# Reading the interface of a minibinder for a Deinococcus diphosphokinase

The binder covers a mostly helical surface of 2-amino-4-hydroxy-6-hydroxymethyldihydropteridine diphosphokinase, a folate biosynthesis enzyme from Deinococcus. This surface has an exposed tryptophan bordered by acidic residues at one end and an exposed phenylalanine near arginines at the other. An 82-residue minibinder lays two helices across it.

Target sequence: MSLALIALGGNLGDVVSSFQFALDWLDELGTIQGKSSLYRTIPVGVVDAQEDYLNAVVSLETTLVPEELLEELLNIEHARGRERFIKNGARTLDLDLLAYDDLVLNTERLTLPHPRMWERAFVLKPLGDILPDWVHPLKGQKVWEAVSGLDLEGVELEAEVW

Starting binder: QKFFPRDLSEEELRRFFRFLSGMNDYLMRERKELKRRQEAGDGEDEEELQREMEVWRALRRRFFALVHDFNEQRERLERRQQ

In silico complex, binder last:
């Protein structure tokens, strides 16, 4: 009944496989309404950085309330991803809750809209693929307007379909 | 939810992680096959398909409950190793 905006990110291993893993589990939490193209992002300010980061955004229609959805996203991350104490080089998968309808929320566990989403080209560019007219509830600005004001040089289309 | 009333050893936790990885792989393969059959729309196996989907959903709920237990055990191990 509500629309959640979720960012996907990863920079190690088979990242597309990790994103597909996330989509498969997200599909059980609701209905994926939009899926962006896949973008490659060049890390800024790190000289010996690892390979490029991959980013995408999805919109999910769900009946889960924001804190329940957050818990499910954390579970998906943990189920895919990191065996930090057992081995290095495990795959990364980052799932961030960007927004939940026009809800403004600031609790110890969750801030909505995500406090840095409007500053991140690697979020706004893919979000613009699926919801160019979505309005940030605090800034009052549409996604496409924010995108047109951003420097996109570090954000490149990797794949339209994935 | 509380399948492990005691602290797990590091080796036990590694075995738990491997079990969860296998369970995840099974659930994803089975889901893919169930979705394929649903889209094919045979009709003759619709009741059986619904029963299999219900079993799959029950296993999914169990899987994520176990992931939660794994995370709790991992946190307890990390505290013991400080």

All structures and binding changes here are computed, and none has been checked by experiment. Each variant is built on the working design, meaning the best so far, and compared with it. Mutations are always in the binder, and target residues are labelled as such.

## 1. Positions 24, 31, 67 and 68

The mutations are N to D at position 24, R to G at 31, V to I at 67 and H to F at 68. This variant scores far below the starting design and has no reliable pose.

In the starting design, N24 rests against target F21 and W25 and hydrogen bonds to the latter. R31 forms salt bridges with target D27 and E28, V67 touches target A79, and H68 only grazes target E71. Burying a charge against aromatic rings or putting glycine in a helix could each be costly, but their effects cannot be separated.

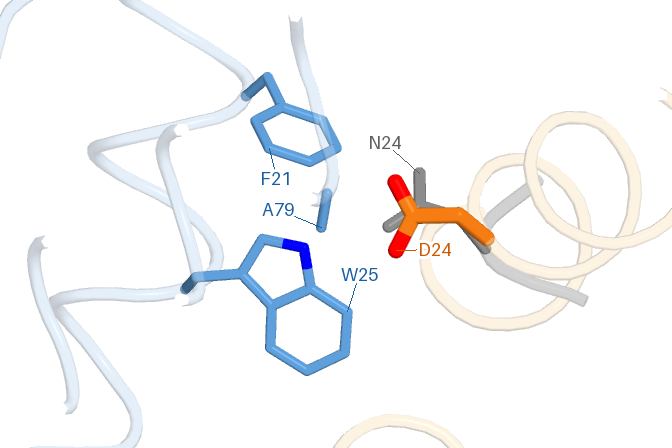
N to D at position 24, laid onto the earlier pose near target F21, W25 and A79, with the old side chain gray, the new one orange and target residues blue. In every panel, a dashed line is a polar contact in that particular model; the text goes by what most predictions agree on, which may be fewer bonds.

## 2. Positions 17, 53, 68 and 78

Changing F to D at position 17, M to F at 53, H to R at 68 and E to A at 78 is predicted to boost binding. This becomes the working design.

On the first helix, F17 has no steady partner, whereas D17 makes a salt bridge and a backbone hydrogen bond with target R82. R68 brushes target N75, and positions 53 and 78 make no lasting contact before or after. The pose also shifts, bringing binder F70 against target R82. The new charge pair is a plausible contributor, though it is not tested alone.

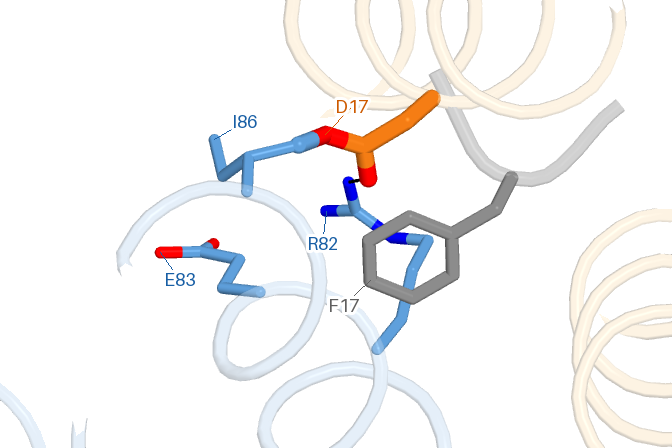
F to D at position 17, with target R82, E83 and I86.

## 3. Positions 31, 56, 67 and 70

This variant carries R to K at position 31, W to K at 56, V to Y at 67 and F to Y at 70. It is disfavored by the calculation and is not kept.

K31 pairs with target D24 and D27, but lacks the arginine's packing on target D27 and E28. K56 gives up the tryptophan's contact with target W25 and E28. Y67 reaches target F21 and W25, while Y70 loses target R82 and only skims target F85. In the shifted pose, binder N24 loses its hydrogen bond and L27 leaves target W25. New salt bridges to target E28 apparently do not make up for the lost packing.

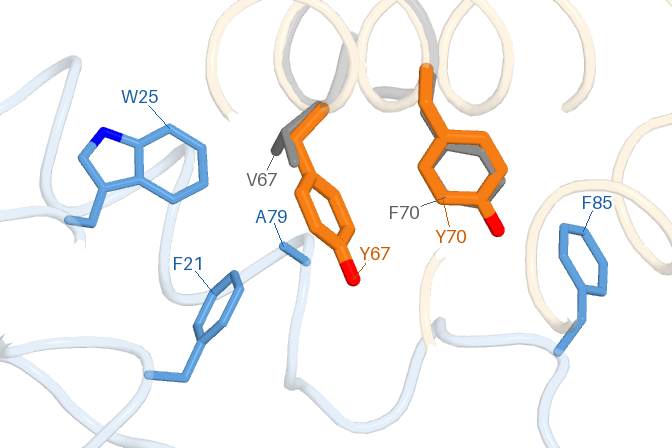
V to Y at position 67 and F to Y at 70, with the old binder laid onto the new pose beside target F21, W25, A79 and F85.

## 4. Position 31

With R to F at position 31 alone, the variant is expected to be a much stronger binder, and the mutation is carried forward.

R31, on the first helix, has salt bridges to target D27 and E28 and a hydrogen bond to the backbone of the former. F31 keeps only the packing against these residues. Meanwhile, binder K32 gains a salt bridge to target D24, and binder R60 gains one to target E28. The ring probably covers the nonpolar stems of the acidic side chains while its neighbors pair with the charges. An acidic patch does not need a positive residue at every facing position.

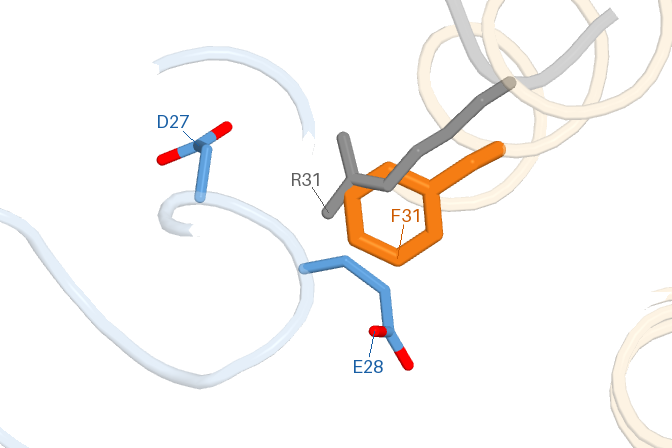
R to F at position 31, with target D27 and E28.

## 5. Positions 17, 31, 32 and 35

Here the mutations are D to I at position 17, F to Y at 31, K to E at 32 and K to L at 35. Together they are computed to be highly unfavorable, with no dependable pose, and are dropped.

The working design pairs D17 with target R82, K32 with target D24 and K35 with target D27. The variant removes all of these charge matches and places a glutamate near the target's acidic patch, which likely hurts. The hydroxyl added at 31 cannot be judged separately.

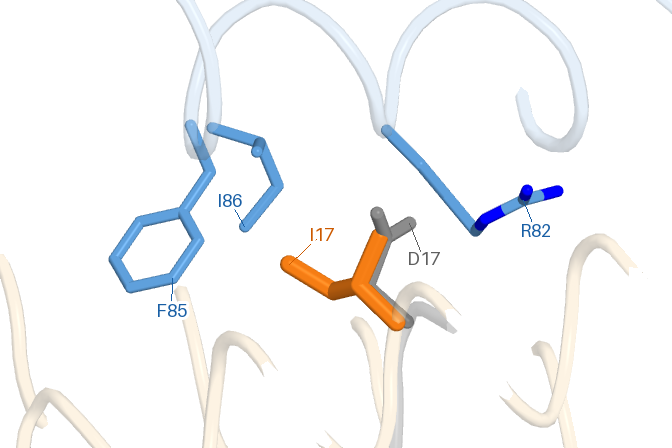
D to I at position 17, laid onto the earlier pose near target R82, F85 and I86.

## 6. Position 67

On its own, V to Y at position 67 scores far below the working design, so valine stays.

V67, on the second helix, fits against target H78 and A79. No trustworthy pose emerges with tyrosine, suggesting that the ring is too large for this arrangement of the helices. That would fit variant 3, where Y67 is accommodated only in a shifted, lower-scoring pose with other mutations present.

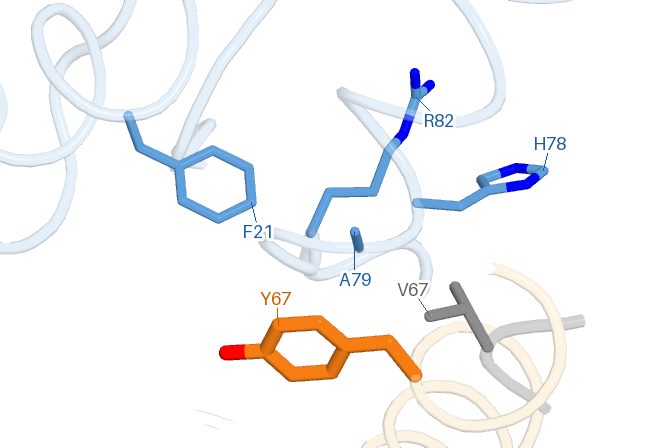
V to Y at position 67, with target F21, H78, A79 and R82.

## 7. Positions 10, 13, 27 and 60

The variant combines E to Y at position 10, L to K at 13, L to V at 27 and R to N at 60. It is strongly disfavored by the calculation and cannot be placed with confidence.

In the working design, L13 lies on target F85, which E10 just grazes, and L27 lies on target W25. R60 stretches across target W25 and E28, with salt bridges to target E28 and E72. Asparagine has neither that reach nor that charge, and the mutations at 13 and 27 probably weaken packing at both ends of the site.

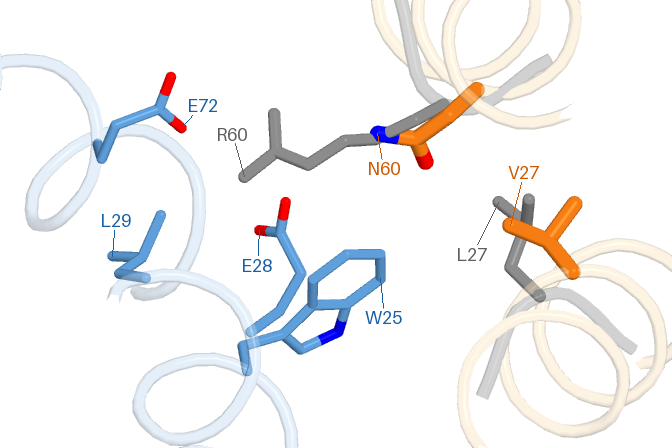
R to N at position 60 and L to V at 27, laid onto the earlier pose near target W25, E28, L29 and E72.

## 8. Position 24

N to A at position 24 is predicted to boost binding, and it joins the working design.

The asparagine touches target F21 and W25 and hydrogen bonds to the tryptophan, while alanine touches only target F21. Elsewhere, binder N71 gains packing and a hydrogen bond with target H78, and K32 settles against target D24. Binder D17, L20 and F31 lose contact with target I86, R82 and D27, respectively. Alanine suits a helix and buries no polar group, which may outweigh the lost hydrogen bond.

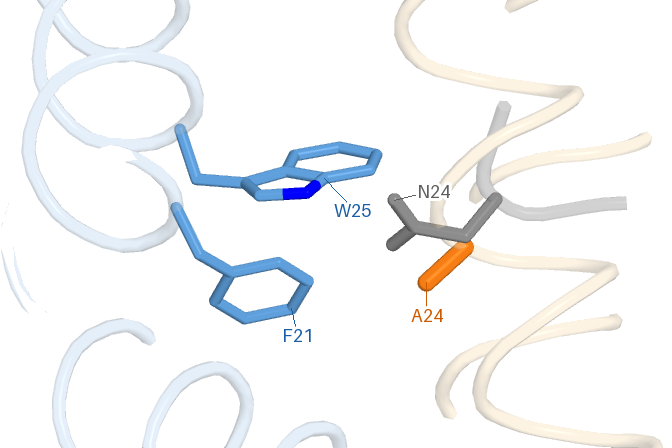
N to A at position 24, with target F21 and W25.

## 9. Positions 13, 27, 31 and 70

Mutating L to M at position 13, L to E at 27, F to L at 31 and F to L at 70 gives a variant expected to be a much weaker binder. Its pose is uncertain, and it is discarded.

L13 and F70 normally contact target F85, L27 meets target W25, and F31 covers target E28. Glutamate at 27 is a natural suspect, since it brings negative charge to a hydrophobic contact bordered by acids. Losing the aromatic rings may also matter.

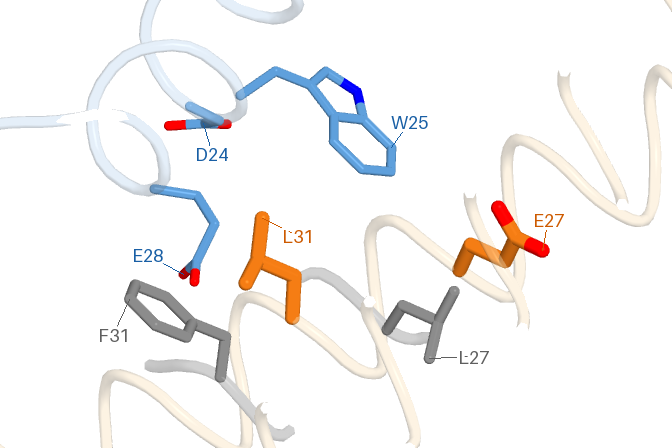
F to L at position 31 and L to E at 27, with target D24, W25 and E28.

## 10. Positions 28, 31, 67 and 74

This set is M to K at position 28, F to L at 31, V to N at 67 and R to K at 74. It is predicted to diminish binding sharply and yields no credible pose.

The working design has M28 against target D24 and W25, F31 against target E28, and V67 against target H78 and A79. R74 touches target F85 and hydrogen bonds to the backbone of target H78. Making positions 28 and 67 polar plausibly disrupts the middle of the interface, although no single cause is established.

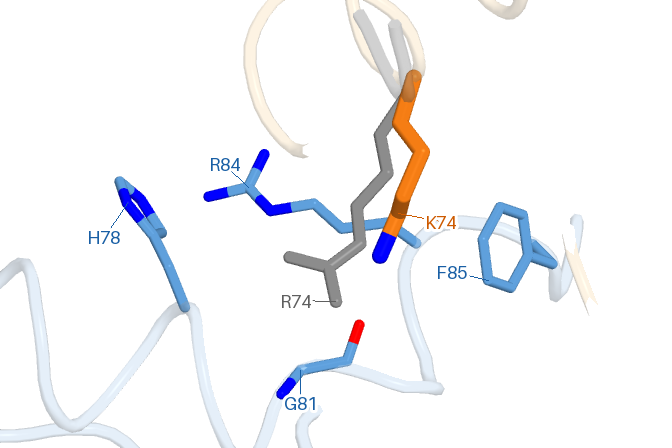
R to K at position 74, laid onto the earlier pose near target H78, G81, R84 and F85.

## 11. Positions 8, 17, 24 and 71

The calculation strongly disfavors L to F at position 8, D to E at 17, A to F at 24 and N to R at 71, and finds no convincing pose.

L8 sits in a loop without steady target contact, and D17 by now rests on target F85. A24 faces target F21, while N71 hydrogen bonds to target H78. Every replacement is larger, so crowding is a reasonable guess, especially at 24.

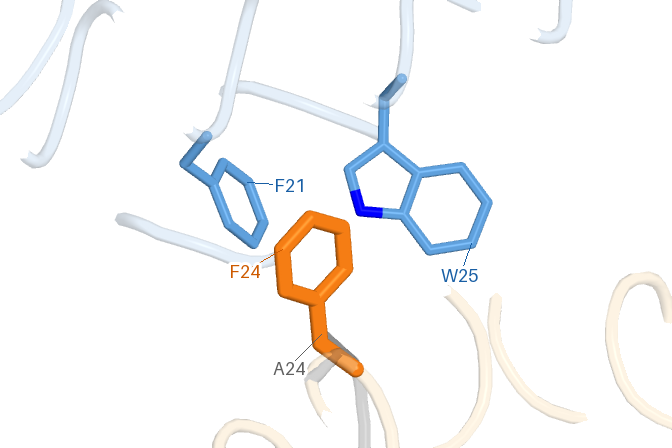
A to F at position 24, laid onto the earlier pose near target F21 and W25.

## 12. Positions 24, 27, 60 and 71

With A to G at position 24, L to F at 27, R to M at 60 and N to G at 71, the variant scores far below the working design. Its placement is unreliable.

Glycines remove the side chains touching target F21 and H78 and may loosen both helices. Methionine cannot reproduce the salt bridges from R60 to target E28 and E72, and F27 needs more room beside target W25 than leucine does. Any of these could contribute.

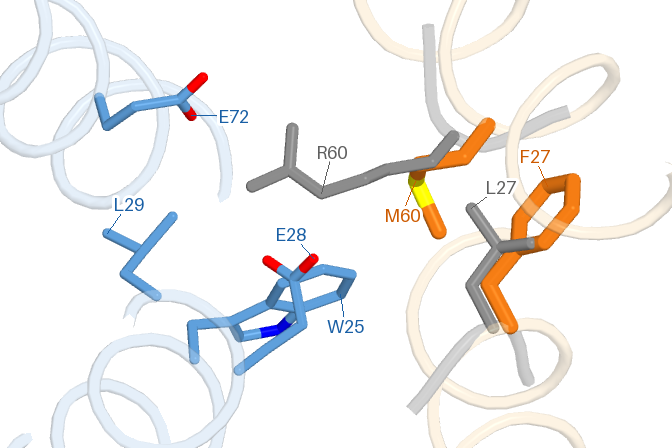
R to M at position 60 and L to F at 27, laid onto the earlier pose near target W25, E28, L29 and E72.

## 13. Positions 13, 28, 60 and 77

L to Y at position 13, M to R at 28, R to Y at 60 and L to I at 77 are computed to be very unfavorable together, leaving the pose unresolved.

Both leucines normally contact target F85, while M28 and R60 share target W25. Tyrosine at 60 gives up the charge pairing with target E28 and E72. Every variant that replaces R60 fares badly, but each includes other mutations, so the case for arginine is suggestive only.

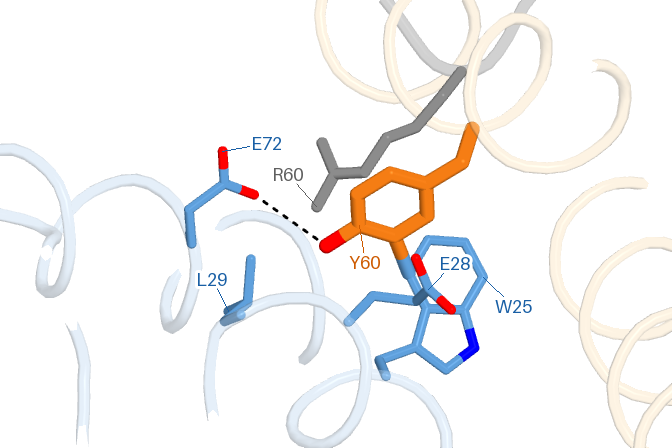
R to Y at position 60, with target W25, E28, L29 and E72.

## 14. Position 74

R to Q at position 74 scores about level with the working design, which stays unchanged.

R74, on the second helix, hydrogen bonds to the backbone of target H78 and touches target F85, but sits close to the like charge of target R84. Q74 merely brushes target R82, and binder N71 loses its hydrogen bond to target H78. Relief from repulsion may offset the lost contacts.

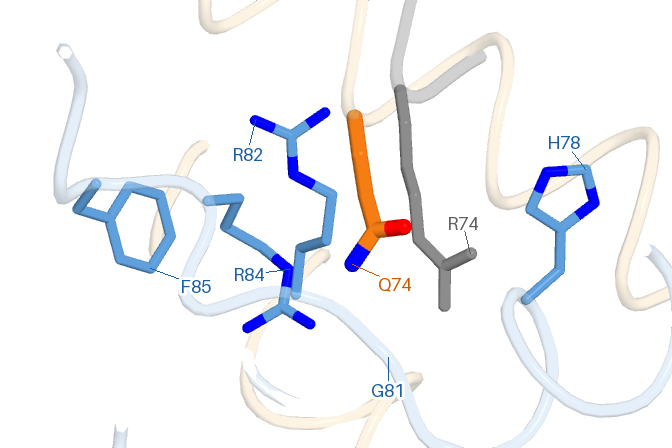
R to Q at position 74, with target H78, G81, R82, R84 and F85.

## 15. Position 32

K to F at position 32 is predicted to diminish binding, so lysine is retained.

F32 lies against target D24 and D27 but cannot form the lysine's salt bridge to target D24. Binder F63 also loses contact with target A79, and R74 with target F85. Phenylalanine is favored one position earlier, yet here the charge appears to be worth more than extra packing.

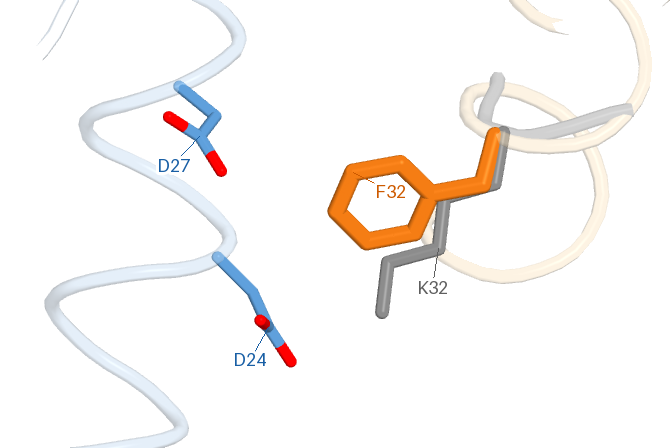
K to F at position 32, with target D24 and D27.

## What the predictions favor

The best design is variant 8, which scores far above the start and has a confidently modelled interface. It carries F to D at position 17, A at 24 in place of N, R to F at 31, M to F at 53, H to R at 68 and E to A at 78.

Final binder: QKFFPRDLSEEELRRFDRFLSGMADYLMREFKELKRRQEAGDGEDEEELQREFEVWRALRRRFFALVRDFNEQRERLARRQQ

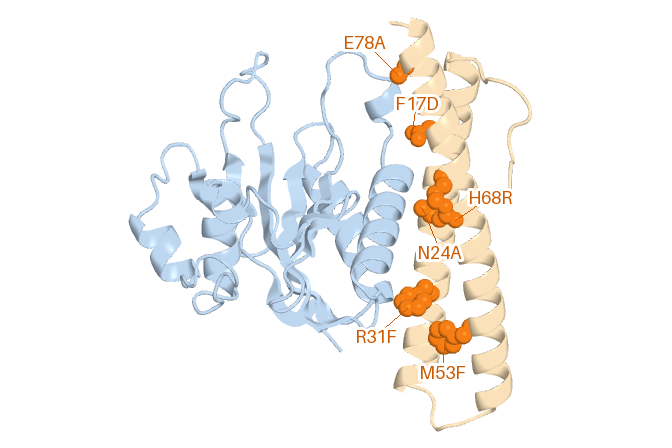
The final complex, with the target pale blue, the binder pale orange and side chains that differ from the start as orange spheres.

The predictions favor nonpolar packing around the target's exposed rings. Binder L27, M28, W56 and F64 surround target W25, while L13, F70 and L77 gather on target F85. Between them, F63 and V67 cover target A79, and N71 and R68 hydrogen bond to target H78 and N75. Most of these preferences rest on modelled contacts and combined mutations.

Single mutations give firmer guidance: phenylalanine over arginine at 31, alanine over asparagine at 24, and compact valine over tyrosine at 67. Positive charge suits position 32, opposite target D24, and probably position 60, opposite target E28 and E72. Position 74 tolerates glutamine.

The calculations argue against a bulky ring at 67 and against trading away the charge at 32. More tentatively, they discourage glycine in the helices, new acids near the target's acidic patch, and polar replacements for the nonpolar residues around target W25 and F85.